User: The target is an AsnC family transcriptional regulator from unclassified Candidatus Bathyarchaeota.

Target sequence: MAVFAYIFLTVTSGSERDVCEKLSNYEEIVELNEVYGEYDVILGVQVEELESLDRFITEEVRSIPNVILTYTMIVARRCK

Starting antibody Fv, numbered sequentially along each chain: VH: QVQLVQSGAEVKKPGASVKVSCKASGYDFTRSVIHWVRQAPGQGLEWMGNISHNEVYTNYAEKFKNRVTMTRDTSISTAYMELSRLRSDDTAVYYCARFSTLDKTHYWGQGTLVTVSS VL: DIVMTQSPLSLPVTPGEPASISCRSSQNLQGKNGINYLEWYLQKPGQSPQLLIYKASNRVSGVPDRFSGSGSGTDFTLKISRVEAEDVGVYYCFQTITHTFTFGQGTKVEIK

Backbone model:
């Protein structure tokens, strides 16, 4: 069963475009947006299982230059 | 089974353009990031760029960014690479590829030979 | 774009001998979590490139343990402890730390 999550990032000021360009290389990211507000970038991520989600966040997202913080919300059920 | 099948070989004159296609099957193309890599005869691999699954992002190597355009048509599961203002040193085999981050299984098209000669 | 420089570019070996290939990058390939975004590929004659090593030192499943990767930052090494005939081909290092990727020039390993 596929796992879907939203990951909210804060990044170094001014690096939003660079971070998004790097993130665009990942097939796991199905939605990628710069946003206004408390966070700088929102990802929609889809993987096959929860262990894969944890590995992707830890090994690929958090290690990207200029990513400061990540906050993860795992989707319990899709309403649409 | 995941497959990337490319269009056939092409012969072009200097100054022309070429558009190579890459048709994907055996997986959900809507999430695919397609990379393009070329290899001139007897030479090494050159990464040219990629296109994201929703076409919002393209990443081009500096060497090619002024001459290459990568596009896709999701309705037919096909990615395209167009290289313009061809020169003789653009003679190469052009590959499309899909790089898997988590399972480390990479898929390559069979290659498309583009020959640029006067 | 990050420049990847391999040494040597040609490496004739006798079967059973060790082989060592160096790769230097123009920029740091280590992310802030300590992971090095460096891969090694082998392209055997007439074949597509195959991934051998990812994140500098991790062997892909099915890759023999005679292959090992090491290094950090800007300097990386691929070692083959005992070269076999099936190992001939061109070896490439490949960086993925930025939004654009780069292959090294390749190291041709051949039996002498």
């Amino acid at each position: 069963m596929a796992v879907f999550a939203y990951i909210f990032l804060t990044v170094t000021s001014g690096s939003e475009r660079d971070v998004c360009e790097k993130l665009s290389n990942y097939e796991e990211i199905v939605e990628l947006n710069e946003v206004y507000g408390e966070y700088d970038v929102i990802l929609g991520v889809q993987v096959e299982e929860l262990e894969s989600l944890d590995r992707f966040i830890t090994e690929e997202v958090r290690s990207i230059p200029n990513v400061i913080l990540t906050y993860t919300m795992i989707v319990a059920r899709r309403c649409k | 089974q995941v497959q990337l099948v490319q269009s056939g070989a092409e012969v072009k004159k200097p100054g022309a353009s070429v558009k190579v296609s890459c048709k994907a099957s055996g997986y959900d193309f809507t999430r695919s990031v397609i990379h393009w890599v070329r290899q001139a005869p007897g030479q090494g691999l050159e990464w040219m760029g990629n296109i994201s699954h929703n076409e919002v992002y393209t990443n081009y190597a500096e060497k090619f960014k002024n001459r290459v355009t990568m596009t896709r048509d999701t309705s037919i599961s096909t990615a395209y690479m167009e290289l313009s203002r061809l020169r003789s040193d653009d003679t190469a085999v052009y590959y499309c590829a899909r790089f898997s981050t988590l399972d480390k299984t990479h898929y390559w098209g069979q290659g498309t030979l583009v020959t640029v000669s006067s | 774009d990050i420049v990847m420089t391999q040494s040597p570019l040609s490496l004739p070996v006798t079967p059973g001998e060790p082989a060592s290939i160096s790769c230097r990058s123009s920029q740091n390939l280590q992310g802030k979590n300590g992971i090095n975004y460096l891969e090694w590929y082998l392209q055997k004659p007439g074949q597509s490139p195959q991934l051998l090593i990812y994140k500098a030192s991790n062997r892909v499943s099915g890759v023999p343990d005679r292959f090992s990767g090491s290094g950090s930052g800007t300097d990386f090494t691929l070692k083959i402890s005992r070269v076999e005939a099936e190992d001939v081909g061109v070896y490439y290092c490949f960086q993925t730390i930025t939004h654009t990727f780069t292959f090294g020039q390749g190291t041709k390993v051949e039996i002498k």

Expert: All structures and binding outcomes here are computed predictions, not measurements.

User: VH N59 in CDR-H2 hydrogen-bonds to target S24. Does binding go up, down or stay flat after VH N59->R?

Expert: Down, the predictions say. Arginine packs against and hydrogen-bonds to both target S24 and N25, so the contacts don't explain the decline.

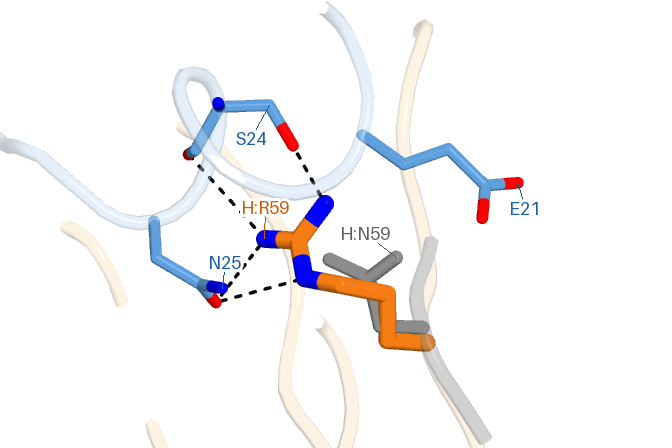
VH N59->R beside target E21, S24 and N25, with the old side chain gray, the new one orange and the target blue. Dashes in these pictures mark polar contacts in a single prediction; the discussion ignores those that don't recur across predictions.

User: VH V33 in CDR-H1 rests against target E27 and bonds to it through the backbone. Is VH V33->F favourable?

Expert: No, it is predicted to be very unfavourable. No reliable bound arrangement emerges, perhaps because the ring has too little room.

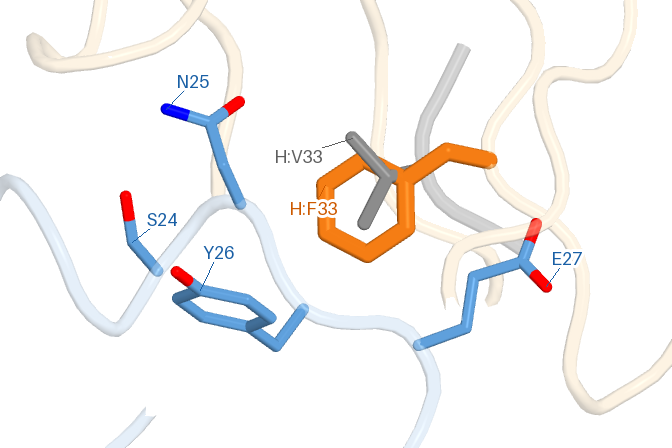
VH V33->F with target S24, N25, Y26 and E27.

User: VL H99 in CDR-L3 touches target E21 and makes a backbone hydrogen bond to N25. Does VH N59->S/VL H99->Y, which also replaces the S24 partner, make the binder less effective?

Expert: Yes, less effective in the model. Serine only grazes target E21 and S24, while tyrosine lies against E21 and K22. Both hydrogen bonds disappear, and either loss could matter.

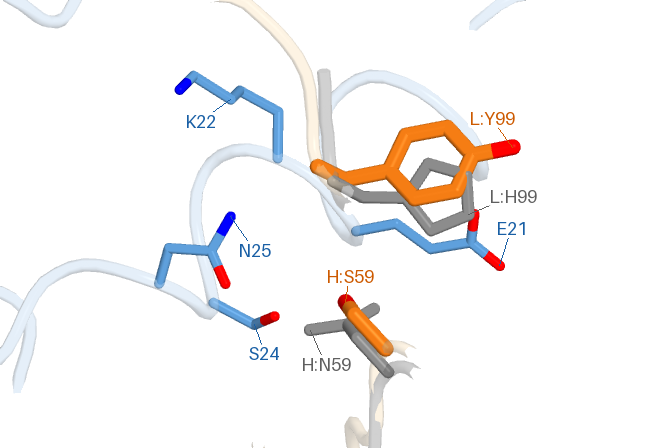
VH N59->S/VL H99->Y with target E21, K22, S24 and N25.

User: VH N54 in CDR-H2 has no lasting target contact. Is VH N54->L harmful or helpful?

Expert: Helpful, as predicted, and it enters the parent sequence. Leucine settles against target I29, V30 and L32, probably burying a hydrophobic patch that asparagine suits poorly. Nearby, VH S52 gains a hydrogen bond to the target S24 backbone, and VH H53 shifts its packing from V30 to E27.

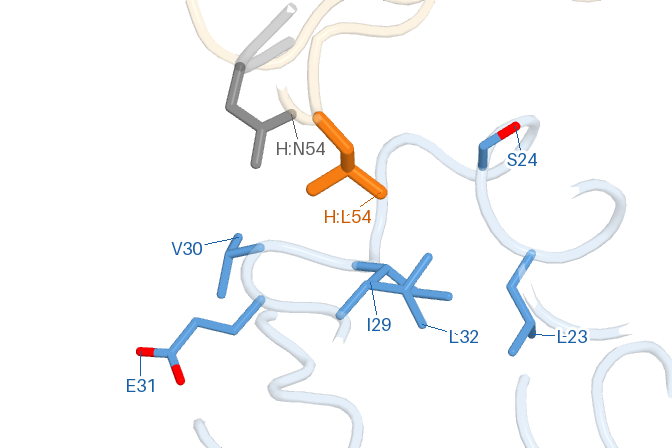
VH N54->L with target S24, I29, V30 and L32.

User: VH S100 in CDR-H3 makes no steady contact. VL Y37 in CDR-L1 hydrogen-bonds to target S63 and the E59 backbone, and VL I97 brushes K22 and P65. How would you classify binding after VH S100->L/VL Y37->R/VL I97->F?

Expert: Predicted binding is increased, and all three carry forward. Arginine keeps a bond to target S63 and forms a salt bridge with E60, though it sits near the positive K22. Phenylalanine packs against P65, and leucine just reaches E27. The charge pair and ring packing are plausible causes, but their effects aren't separated.

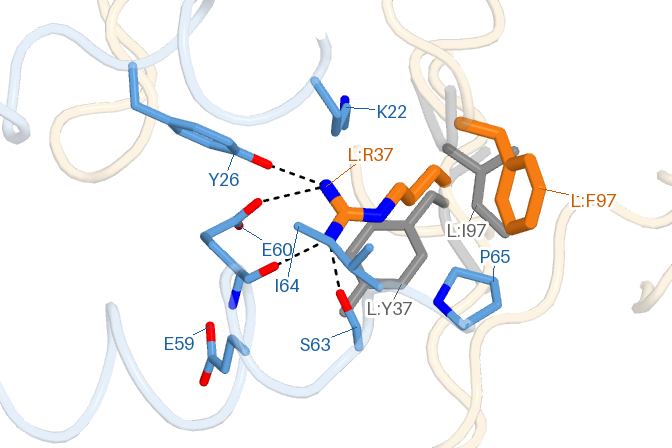
VL Y37->R/VL I97->F with target K22, E60, S63 and P65.

User: VH V33 still sits against target E27. Up, down or flat after VH V33->Y?

Expert: Sharply down in the prediction. Tyrosine adds hydrogen bonds to target S24 and N25, but VH S52 and VH N59 lose theirs to S24. The ring seems to crowd out its neighbours.

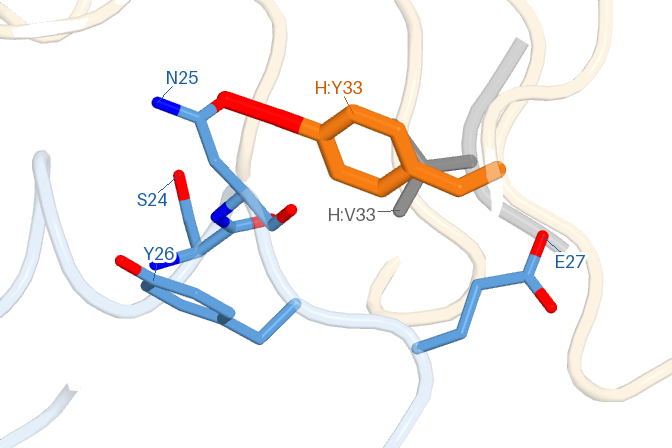
VH V33->Y with target S24, N25, Y26 and E27.

User: In the parent sequence, VH L54 touches target V30 and L32, VH N59 bonds to S24 and N25, and VL K32 bonds to the S63 and V67 backbones. Is VH L54->V/VH N59->H/VL K32->M favourable?

Expert: No, the model finds it unfavourable. Valine reaches only target L32, and methionine has no steady partner. Histidine keeps both bonds and adds one to the E21 backbone. The losses may outweigh that gain, though no one substitution can be blamed.

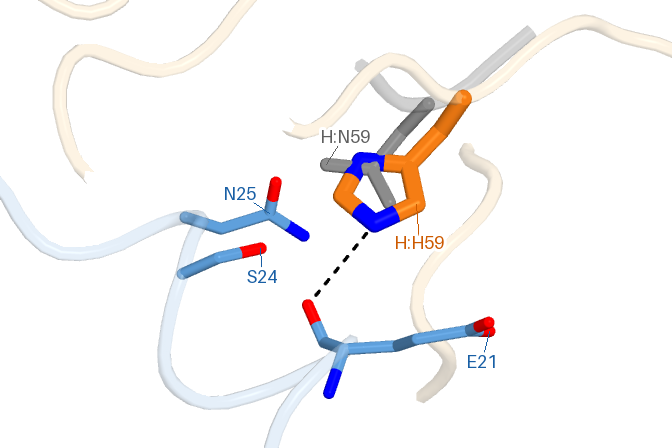
VH N59->H with target E21, S24 and N25.

User: VH R98 in CDR-H3 forms a salt bridge with target E27. Does VH R98->N make the binder less effective?

Expert: Yes, far less effective by prediction. Short, neutral asparagine loses contact with the target, which suggests that this charge pair anchors the interface.

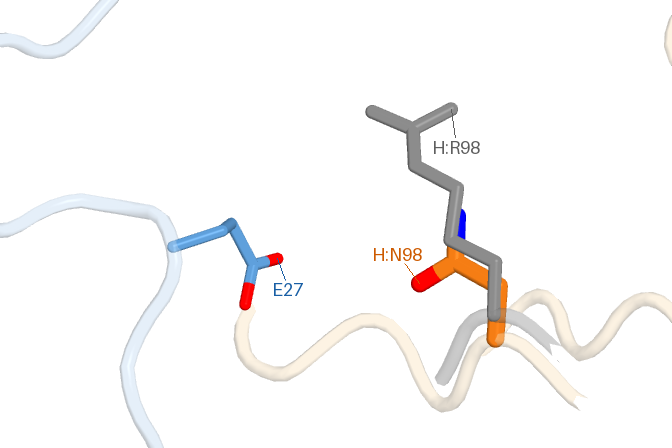
VH R98->N with target E27.

User: Is VH V33->R, replacing the valine that lies against target E27, harmful or helpful?

Expert: It is predicted to be very harmful. Arginine forms no salt bridge with E27 and bonds to target S24 instead, while VH S52 loses S24 and VH Y57 loses C20. Three large replacements fare badly here, so size is the likely problem.

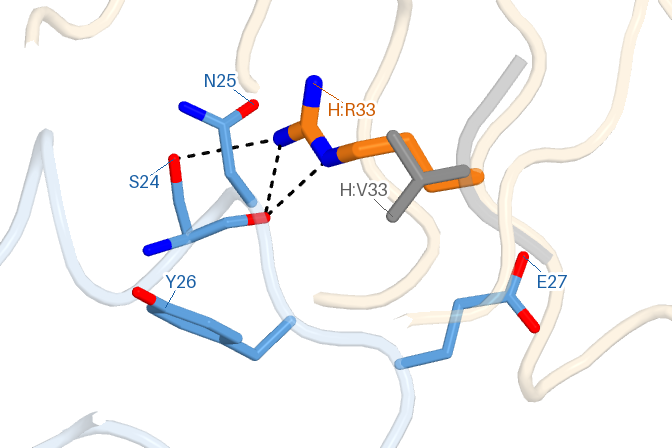
VH V33->R with target S24, N25, Y26 and E27.

User: VH L54 covers target V30 and L32, VH Y57 in CDR-H2 spans C20, E21, S24 and L32, and VL T98 has a backbone bond to K22. How would you classify binding after VH L54->Y/VH Y57->D/VL T98->V?

Expert: Greatly decreased, as computed. The new tyrosine only hydrogen-bonds to the target V30 backbone, aspartate touches only S24, and valine scarcely meets K22. Uncovering the hydrophobic patch and placing an acid near target E21 could both contribute.

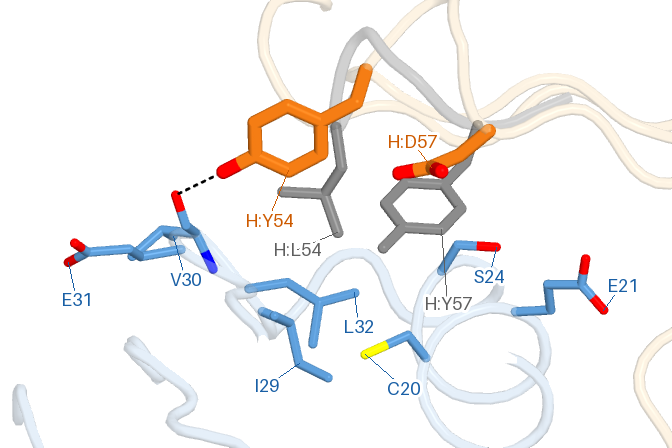
VH L54->Y/VH Y57->D with target C20, E21, S24, V30 and L32.

User: VH T101 in CDR-H3 touches target Y26 and E60, and VL T96 in CDR-L3 makes a backbone bond to K22. Up, down or flat after VH T101->L/VL T96->N?

Expert: Up in the prediction, and both join the parent sequence. Leucine packs against target N25 and Y26, and asparagine keeps the K22 bond. VH V33 and VH L100 gain packing on N25 and E27 respectively, although VL K32 and VL H99 each lose a hydrogen bond. A snugger fit around target N25 to E27 may explain the gain, but neither substitution is tested alone.

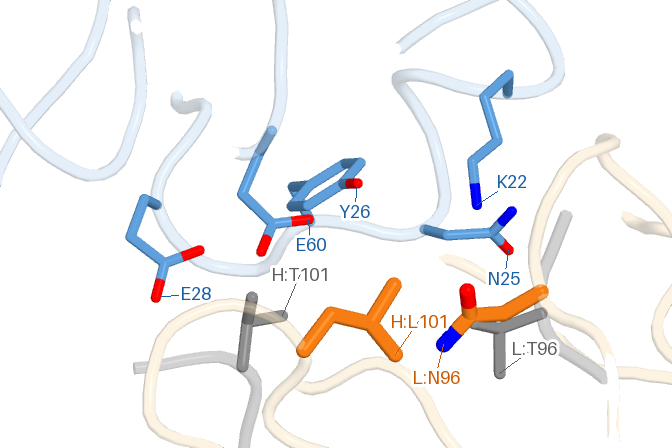
VH T101->L/VL T96->N with target K22, N25, Y26 and E60.

User: VH Y57 lies across target C20, E21, S24 and L32. Is VH Y57->W favourable?

Expert: No, unfavourable according to the model. Tryptophan keeps the first three contacts but misses L32. Tyrosine's shape seems better suited to bridging the helix and that strand residue.

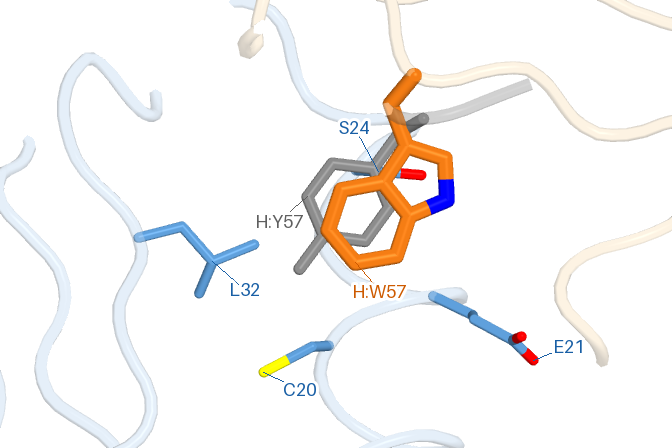
VH Y57->W with target C20, E21, S24 and L32.

User: VL N33 in CDR-L1 bonds to the target T58 backbone and touches R62 and S63. Does VL N33->Q make the binder less effective?

Expert: No, it is predicted to be about equally effective, and the parent sequence stays. Glutamine only skims those residues, but VL K32 gains contacts with target S63 and P65, which may compensate.

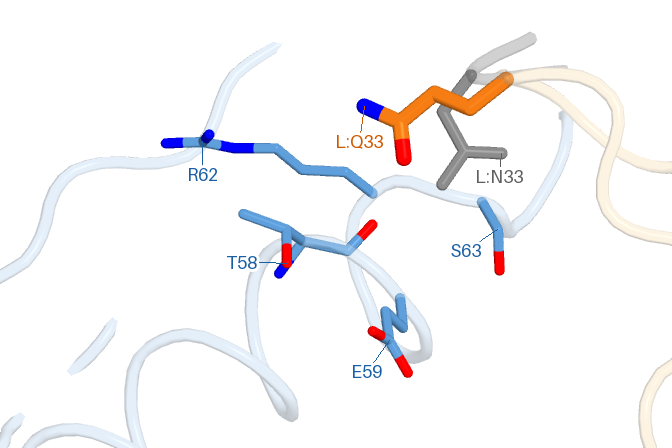
VL N33->Q with target T58, R62 and S63.

User: VL H99 now touches target E21 and K22, and VH Y57 still spans C20, E21, S24 and L32. Is VH Y57->W/VL H99->T harmful or helpful?

Expert: Very harmful, the predictions indicate. Tryptophan reaches target R17 but again misses L32, threonine keeps only E21, and VH N59 loses both hydrogen bonds. The drop exceeds that for tryptophan alone, suggesting that histidine helps hold this region, at least in this pairing.

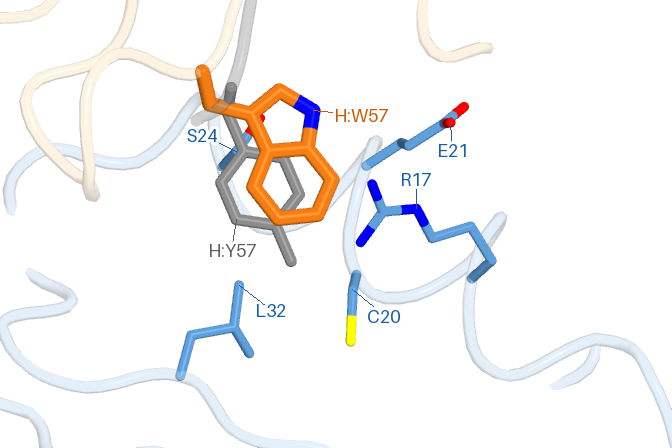
VH Y57->W with target R17, C20, E21, S24 and L32.

User: VH R31 in CDR-H1 bonds to the target E27 backbone and touches V30, while VL I35 in CDR-L1 rests on E59. How would you classify binding after VH R31->H/VL I35->N?

Expert: Decreased, by prediction. Histidine keeps target V30 but drops the E27 bond, and asparagine hardly reaches E59. Either weakened contact could be responsible.

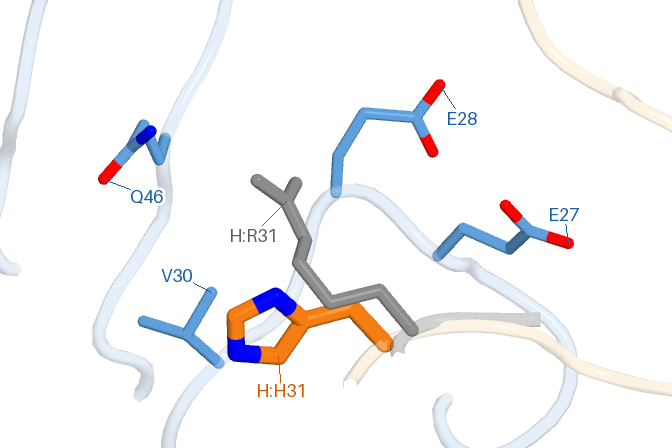
VH R31->H with target E27, E28, V30 and Q46.

User: VH S52 in CDR-H2 touches target S24 and bonds to its backbone, and VH R31 holds E27 and V30. Up, down or flat after VH R31->K/VH S52->H?

Expert: Far down in the model. Lysine abandons both partners for target Q46. Histidine still touches S24 but bonds to the Y26 backbone instead, and neighbouring contacts rearrange. Crowding at VH 52 is plausible, though the lysine may share the blame.

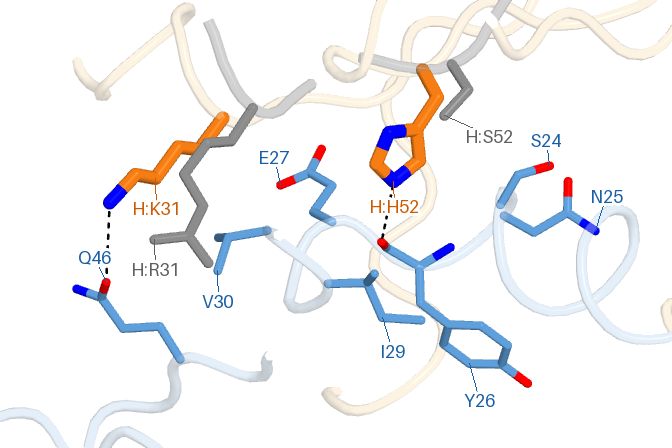
VH R31->K/VH S52->H with target S24, Y26, E27, V30 and Q46.

User: Which design is best overall, and what does this target want from a binder?

Expert: The best carries VH N54->L/VH S100->L/VH T101->L/VL Y37->R/VL T96->N/VL I97->F. It is predicted to bind far better than the start, with a confidently modelled interface.

Final sequence: VH: QVQLVQSGAEVKKPGASVKVSCKASGYDFTRSVIHWVRQAPGQGLEWMGNISHLEVYTNYAEKFKNRVTMTRDTSISTAYMELSRLRSDDTAVYYCARFLLLDKTHYWGQGTLVTVSS VL: DIVMTQSPLSLPVTPGEPASISCRSSQNLQGKNGINRLEWYLQKPGQSPQLLIYKASNRVSGVPDRFSGSGSGTDFTLKISRVEAEDVGVYYCFQNFTHTFTFGQGTKVEIK

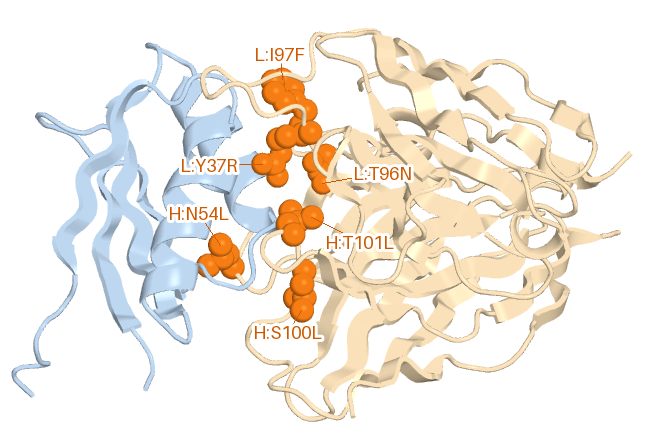
The whole final complex, with the target pale blue, the binder pale orange and side chains that differ from the start as orange spheres.

The predictions favour positive charges facing the target's acidic residues, most clearly VH R98 against E27. VL R37 and VH K104 also pair with target E60, and VL K55 with E59, though their individual worth is untested.

They also favour well-fitted hydrophobic side chains: leucine at VH 54 on the patch around target I29 and L32, and tyrosine at VH 57 reaching from C20 to L32. VH L101 on target Y26 and VL F97 on P65 belong to favourable combinations.

Around target S24 to E27, the predictions prefer compact residues: valine at VH 33, asparagine at VH 59 and probably serine at VH 52. VH R31 and VL H99 look worth keeping, while VL 33 tolerates glutamine. Avoid bulk at VH 33, losing the E27 salt bridge, uncovering target L32, and adding hydrogen bonds that displace those of neighbouring residues.